Biochemist: A leucine on one strand of our target, the transcriptional repressor YvoA from Atribacterota, meets three aromatic side chains of the starting nanobody.

The target sequence is MSVNQIPFYLKISNILKEEILNGVYQVGELLPTENELEKKYLTSRTTIRNALGLLEREGLVVRKQGKGTVVMETKTIENMNYITSFAETLKEKNIKIETGSLNVELVNPPQKVASLLNLKKGEKIYLVQRLRIADGIPIAYMNNYIIPRFVPDLADKKDQLYEEGLYQIFEKDFKLRLNQAVETIEAYNSGPLETTILQVPEKTALFHALRVTYLEDGTPFEVVISVIRADKYQYRVFLKGRPPQF

The nanobody starts as DVQLVESGGGLVQPGGSLRLSCAYSGSFFFIPAVDWYRQAPGKERELVAGIRVRYTNYADSTNYADSVKGRFTISRDSAKNTVYLQMNSLKPEDTAVYYCNALVVRPMELLDYWGQGTQVTVSS

Predicted structure:
Amino acid sequence: MSVNQIPFYLKISNILKEEILNGVYQVGELLPTENELEKKYLTSRTTIRNALGLLEREGLVVRKQGKGTVVMETKTIENMNYITSFAETLKEKNIKIETGSLNVELVNPPQKVASLLNLKKGEKIYLVQRLRIADGIPIAYMNNYIIPRFVPDLADKKDQLYEEGLYQIFEKDFKLRLNQAVETIEAYNSGPLETTILQVPEKTALFHALRVTYLEDGTPFEVVISVIRADKYQYRVFLKGRPPQF
Amino acid sequence: DVQLVESGGGLVQPGGSLRLSCAYSGSFFFIPAVDWYRQAPGKERELVAGIRVRYTNYADSTNYADSVKGRFTISRDSAKNTVYLQMNSLKPEDTAVYYCNALVVRPMELLDYWGQGTQVTVSS
């Protein structure tokens, strides 16, 4: 076996990937040309093209005819096989997430939320709102509607809500056992509200995700309405089998 | 609901300085924008200065009316829920009632909230 077990194009690809991730090249910036990279690494065009091809397959760059290789933002992929929070999904991908704003408030529920949670007339609900910042930019905001009897004194945990994910607090502090969730995801273009909150141009593609989360006994206890930049996030499902025939 | 309270107005000689404060309180998700307006007797309310929260590069964005550039500075202290307007080199034409206006994010809407105003009088 050769002392060099790693192909040179893979070494170059890893170097360029680290430079992209460390901000040497910003999103939308051109990488050095293929000729410049051939000279820099003293290697063939084929080797450079293979290295750039790896970056393109990973979604870190896109090659544009006549313009060169442009740095792309890497999207976060949520696998929809398990109930995970937005923060848990980003943490799994080693994305640093911050809470840009936080509100905890007891409110009259919107009619849709009251219906989904089977709330009694006049019953109030906790609203937890969080702006999620990744790599210094707003990527999502969340509106969590939570039935108070399951989370007594949630408003007193505001500092903890900055530091921890809500599902962690539910499980650790309130001993809740989550069983299933139903999530409805729609695409739409940003209007004035989302443009202001997420600091994006109008008509930016967004996901609107509405999740109802149930306890082990089938009791609905939370509705989450999440607004997420579609250029920063993907949903993935694994499908098996064809529907049964009749 | 959000409440805005201005303070720091008063009587000052030409060339003097004042610092206005706009303190906001109540239930809100966040406040992406705060503006200072002023209204002199018999005139329309006019924008003086604005501040916008920026998360890219972490520096807030500010803007100023041409008549106050270089003399007024808007700033924010998020820990105190307060926006300031530092007014230097004051002129008689700066005499007005100064109002703060905050754009407040509610769950499904953006709402403008106004303070009651604070009087600034520049005279000898």
């Amino acid at each position: 076996m050769s002392v060099n077990q790693i192909p040179f194009y893979l070494k170059i690809s890893n170097i360029l990937k680290e430079e992209i991730l460390n901000g040497v090249y910003q999103v939308g910036e051109l990488l050095p040309t293929e000729n410049e990279l051939e000279k820099k690494y003293l290697t063939s065009r084929t080797t450079i093209r293979n290295a750039l091809g790896l970056l393109e397959r990973e979604g870190l760059v896109v090659r544009k005819q006549g313009k060169g290789t442009v740095v792309m933002e890497t999207k976060t992929i949520e696998n929809m096989n398990y109930i995970t929070s937005f923060a848990e999904t980003l943490k799994e991908k080693n994305i640093k997430i911050e809470t840009g704003s936080l509100n905890v408030e007891l409110v009259n529920p919107p009619q849709k939320v009251a219906s989904l949670l089977n709330l009694k007339k006049g019953e109030k609900i906790y609203l937890v709102q969080r702006l999620r910042i990744a790599d210094g930019i707003p990527i999502a905001y969340m509106n969590n509607y939570i039935i108070p009897r399951f989370v007594p004194d949630l408003a007193d945990k505001k500092d903890q809500l900055y530091e921890e994910g809500l599902y962690q607090i539910f499980e650790k502090d309130f001993k809740l056992r989550l069983n299933q969730a139903v999530e409805t995801i729609e695409a739409y273009n940003s209007g004035p509200l989302e443009t202001t909150i997420l600091q994006v141009p109008e008509k930016t593609a967004l996901f609107h995700a509405l999740r109802v989360t149930y306890l082990e006994d089938g009791t609905p206890f939370e509705v989450v309405i999440s607004v997420i930049r579609a250029d920063k996030y993907q949903y993935r499902v694994f499908l098996k089998g064809r529907p049964p025939q009749f | 609901d959000v409440q805005l309270v201005e303070s720091g107005g008063g009587l000052v000689q030409p060339g003097g300085s004042l610092r206005l404060s706009c303190a906001y309180s109540g239930s809100f998700f966040f406040i992406p924008a705060v503006d200072w307006y002023r209204q002199a007797p018999g005139k329309e309310r006019e924008l003086v200065a604005g501040i916008r929260v920026r998360y890219t590069n972490y520096a807030d964005s500010t803007n100023y009316a041409d008549s106050v550039k270089g003399r007024f500075t808007i700033s924010r202290d998020s820990a105190k829920n307060t926006v300031y307007l530092q007014m230097n080199s004051l002129k008689p034409e700066d005499t007005a009632v100064y109002y703060c206006n905050a754009l407040v994010v509610r769950p499904m809407e953006l709402l403008d909230y106004w303070g009651q105003g604070t009087q600034v009088t520049v005279s000898s």

Structural biologist: That leucine is L131. Numbering is sequential along each chain, with no antibody scheme, and every change is in the nanobody. The structures and the shifts in binding are all predictions, not measurements.

Biochemist: The first round is Y55G, in CDR2. What does the tyrosine touch?

Structural biologist: Target L131, I133, P138 and Q199. The change is predicted to impair binding, and no reliable pose emerges. Glycine probably leaves that largely nonpolar patch uncovered.

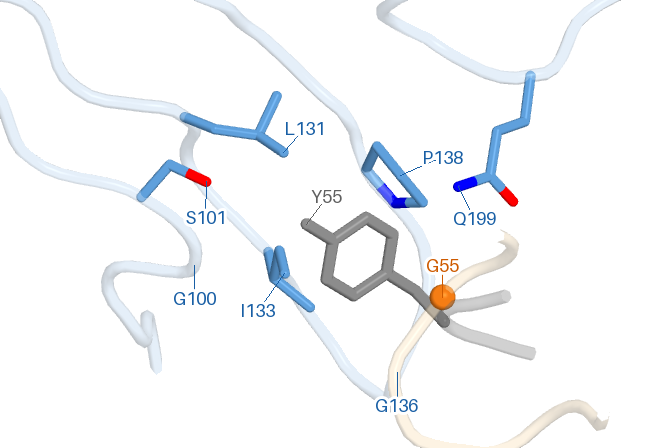
Y55G near target L131, I133, P138 and Q199, with the old side chain gray, the new orange and target residues blue. The close-ups each come from a single predicted structure, whose polar contacts are dashed; a bond that most other predictions lack is treated as absent in the text.

Biochemist: What about S27Y, in CDR1?

Structural biologist: S27 rests against target E105. Tyrosine is inferior by the score, with no dependable placement. The ring may be too bulky there.

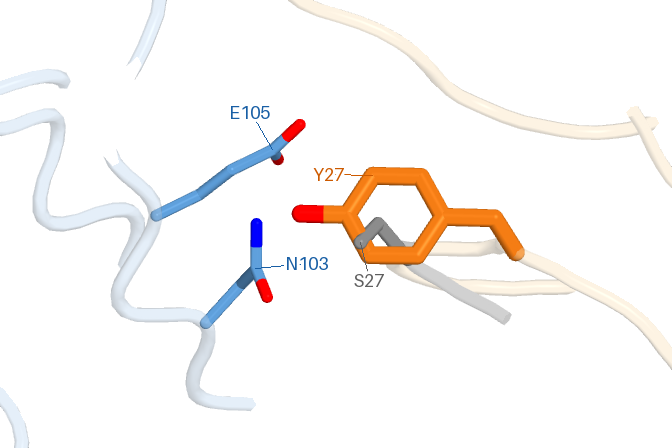
S27Y beside target N103 and E105.

Biochemist: F29Y adds a hydroxyl in the same loop.

Structural biologist: F29 lies against target S101, N103, Q129, R130, L131 and Y141. The change is predicted to impair binding and leaves the pose uncertain. So enclosed a site may offer a hydroxyl neither room nor a partner.

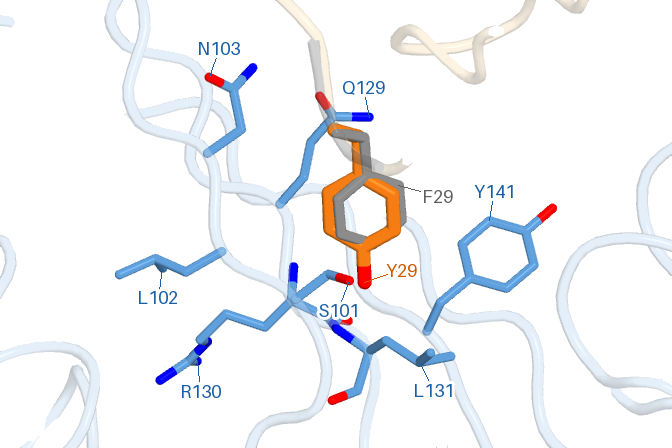
F29Y laid onto the baseline's pose, among target S101, Q129, L131 and Y141.

Biochemist: And its neighbor, with F28S?

Structural biologist: F28 only grazes target N103. Serine is inferior by the score, and the complex is unresolved. Contacts don't explain this; perhaps the ring supports the loop.

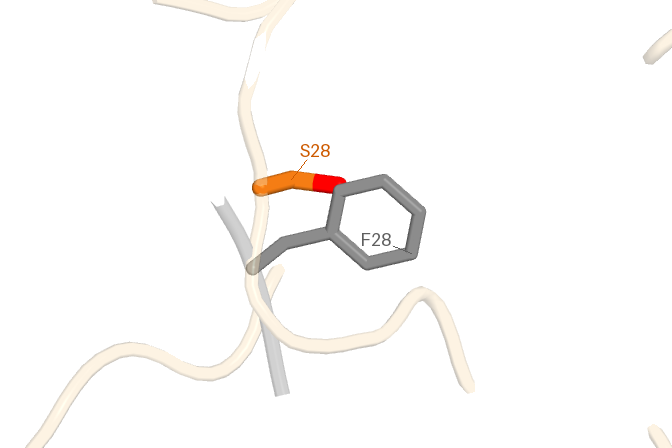
F28S, with no target residue close enough to draw.

Biochemist: How does Y55Q fare?

Structural biologist: It replaces the ring on target L131, I133, P138 and Q199, and is predicted to impair binding. No convincing pose results. Together with glycine, this suggests the patch favors a broad aromatic face.

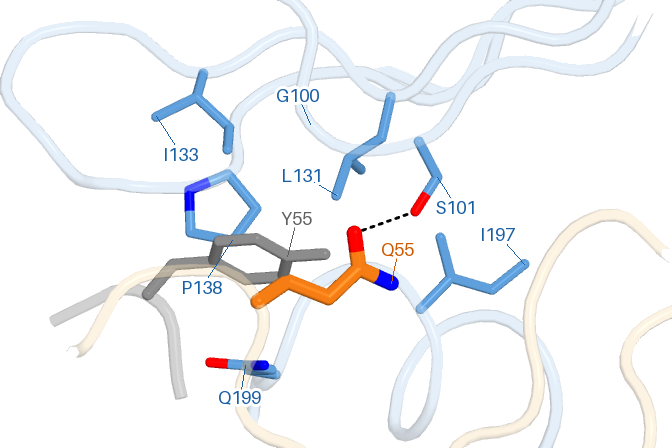
Y55Q near target L131, I133, P138 and Q199.

Biochemist: Next is F30M, in CDR1.

Structural biologist: F30 contacts target S101, L131 and I197. Methionine is superior by the score and enters the baseline. It keeps L131 and I197 but lets go of S101. A flexible hydrophobic chain may fit those two branched residues better than a rigid ring.

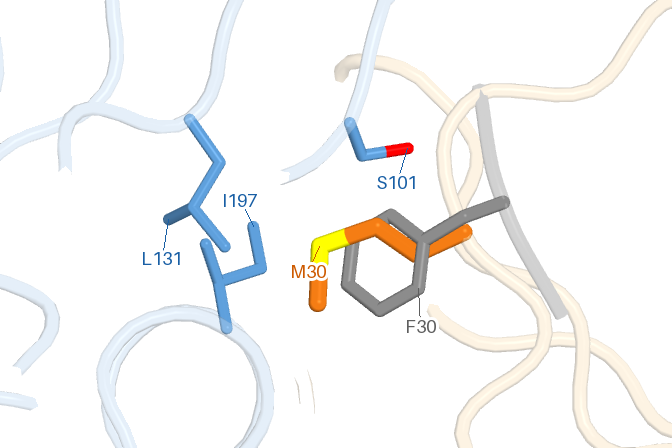
F30M with target S101, L131 and I197.

Biochemist: On that baseline, what does Y58F do in CDR2?

Structural biologist: Y58 just brushes target R57 and G136. Removing its hydroxyl is predicted to impair binding severely, with no trustworthy pose. Such light contacts don't account for that, though the hydroxyl might stabilize the loop.

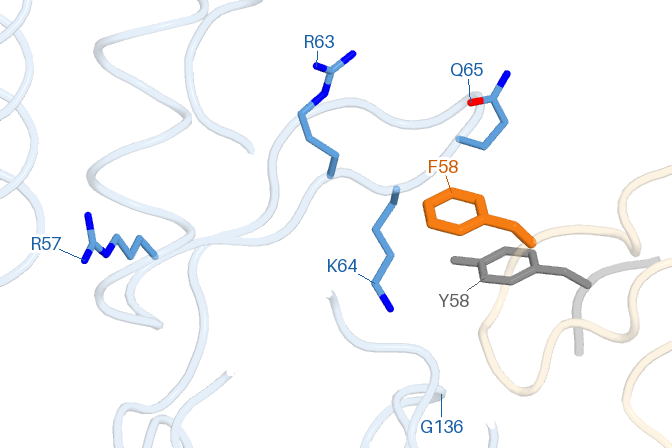
Y58F near target R57, Q65 and G136.

Biochemist: And V53R, also in CDR2?

Structural biologist: In this baseline, V53 makes only glancing contact with target Q199. Arginine is far inferior by the score, and the nanobody cannot be placed with confidence. A long, charged chain may crowd the interface.

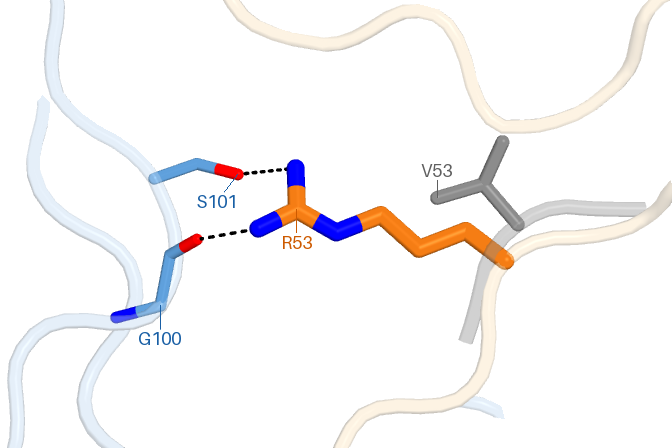
V53R near target G100 and S101.

Biochemist: F29H swaps one ring for another.

Structural biologist: That is the phenylalanine against target L131, Y141 and their neighbors. Histidine is predicted to impair binding greatly, and yields no firm pose. Like tyrosine, it brings polarity where a nonpolar ring seems preferred.

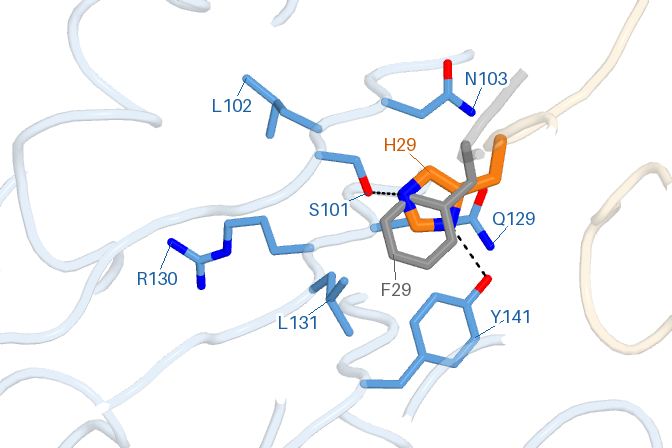
F29H among target S101, Q129, L131 and Y141.

Biochemist: What happens in CDR3 with R106L?

Structural biologist: R106 forms a salt bridge with target E105. By the score, leucine is inferior. It merely skims target L193, and the nanobody's F29 loses target N103. Giving up the charge pair is the likely cost.

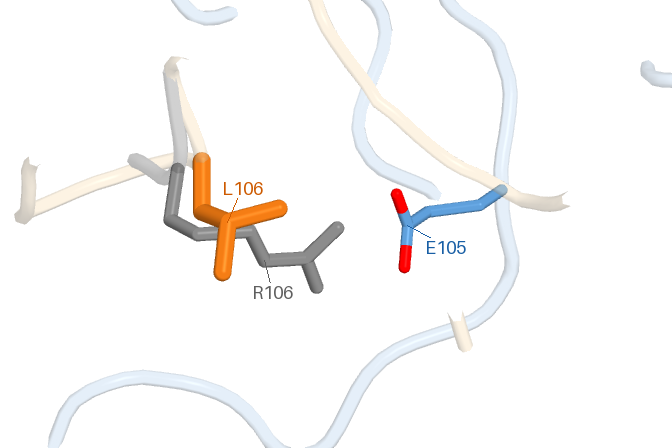
R106L beside target E105.

Biochemist: D112N removes a different CDR3 charge.

Structural biologist: D112 has no persistent contact with the target. The change is predicted to improve binding, so it joins F30M in the baseline. Asparagine makes no lasting contact either, so any benefit is presumably indirect, through loop shape or overall charge.

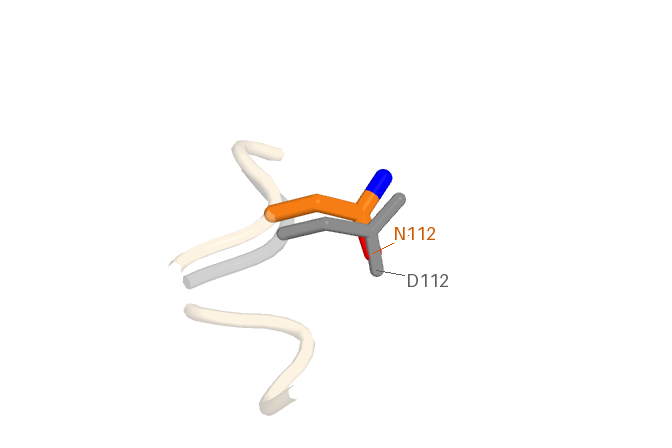
D112N, with no target residue near enough to show.

Biochemist: What about V105S in that loop?

Structural biologist: V105 sits against I197 on a target helix. The serine variant is inferior by the score. It still reaches I197, but a small polar group probably makes a poorer partner for isoleucine.

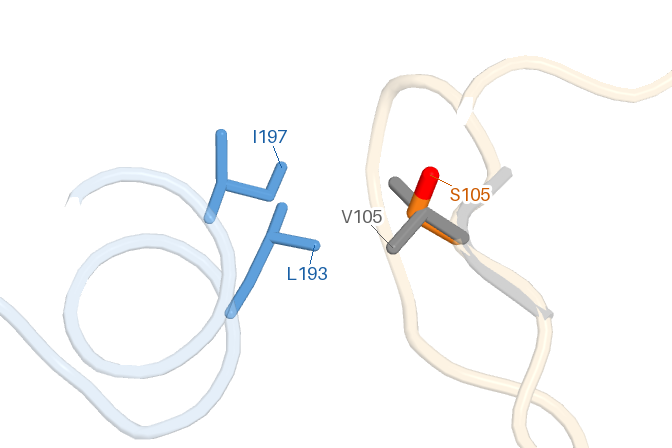
V105S with target L193 and I197.

Biochemist: F29I is a nonpolar swap.

Structural biologist: Here F29 has its earlier packing, plus a backbone hydrogen bond to target S101. Isoleucine is predicted to impair binding sharply, and the pose is undetermined. Taken with tyrosine and histidine, that suggests the site needs both flatness and nonpolar character.

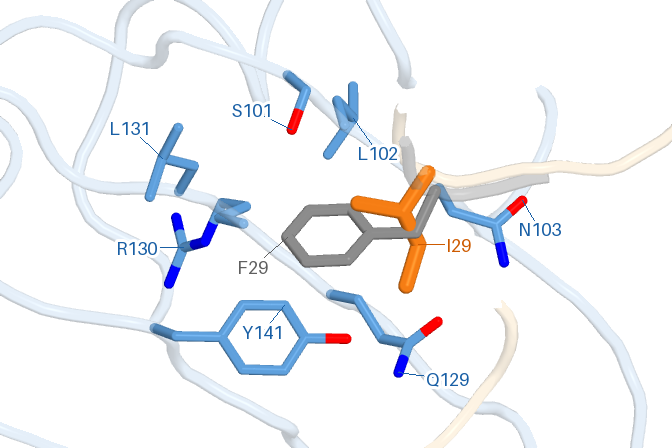
F29I among target S101, Q129, L131 and Y141.

Biochemist: And P107Q, in CDR3?

Structural biologist: The proline lightly touches target L127, Q129, N143, Y145 and L193. Glutamine is superior by the score and is kept. It packs against target V107 and L127 and makes a backbone hydrogen bond with target Q129. The nanobody's M108 gains target N143 and its L110 gains target P192, while F29 loses target N103. Longer reach and a freer backbone may let the loop settle closer.

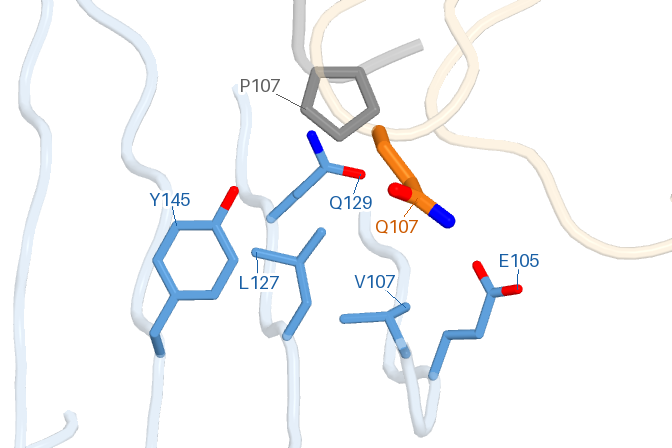
P107Q with target V107, L127, Q129 and Y145.

Biochemist: Which design comes out best overall?

Structural biologist: F30M/D112N/P107Q is far superior to the start by the score, although its predicted interface is only moderately confident.

Its sequence is DVQLVESGGGLVQPGGSLRLSCAYSGSFFMIPAVDWYRQAPGKERELVAGIRVRYTNYADSTNYADSVKGRFTISRDSAKNTVYLQMNSLKPEDTAVYYCNALVVRQMELLNYWGQGTQVTVSS

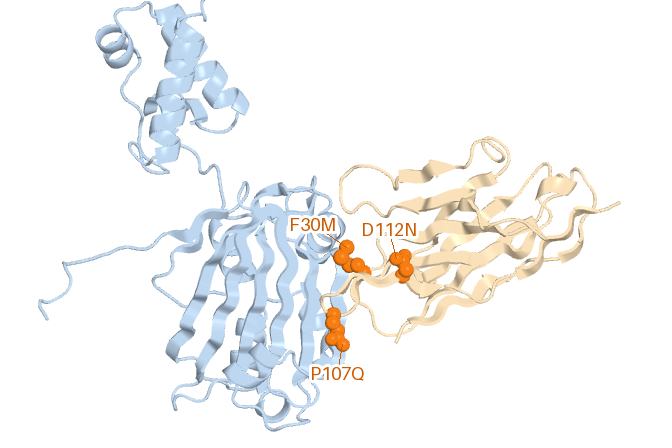
The whole final complex, target pale blue and nanobody pale orange, with side chains that differ from the start as orange spheres.

Biochemist: So what does this target want from a binder?

Structural biologist: The predictions favor nonpolar cover around target L131, supplied by phenylalanine at nanobody position 29, methionine at 30 and tyrosine at 55. In CDR3 they favor hydrophobic V105 against target I197, R106 paired with target E105, and glutamine at 107 reaching target L127 and Q129. Away from direct contact, they prefer asparagine to aspartate at 112.

They argue against polar rings or a branched chain at 29, losing the ring at 55, and bulky replacements for S27 or V53. They also favor keeping F28 and Y58, even though both hardly meet the target.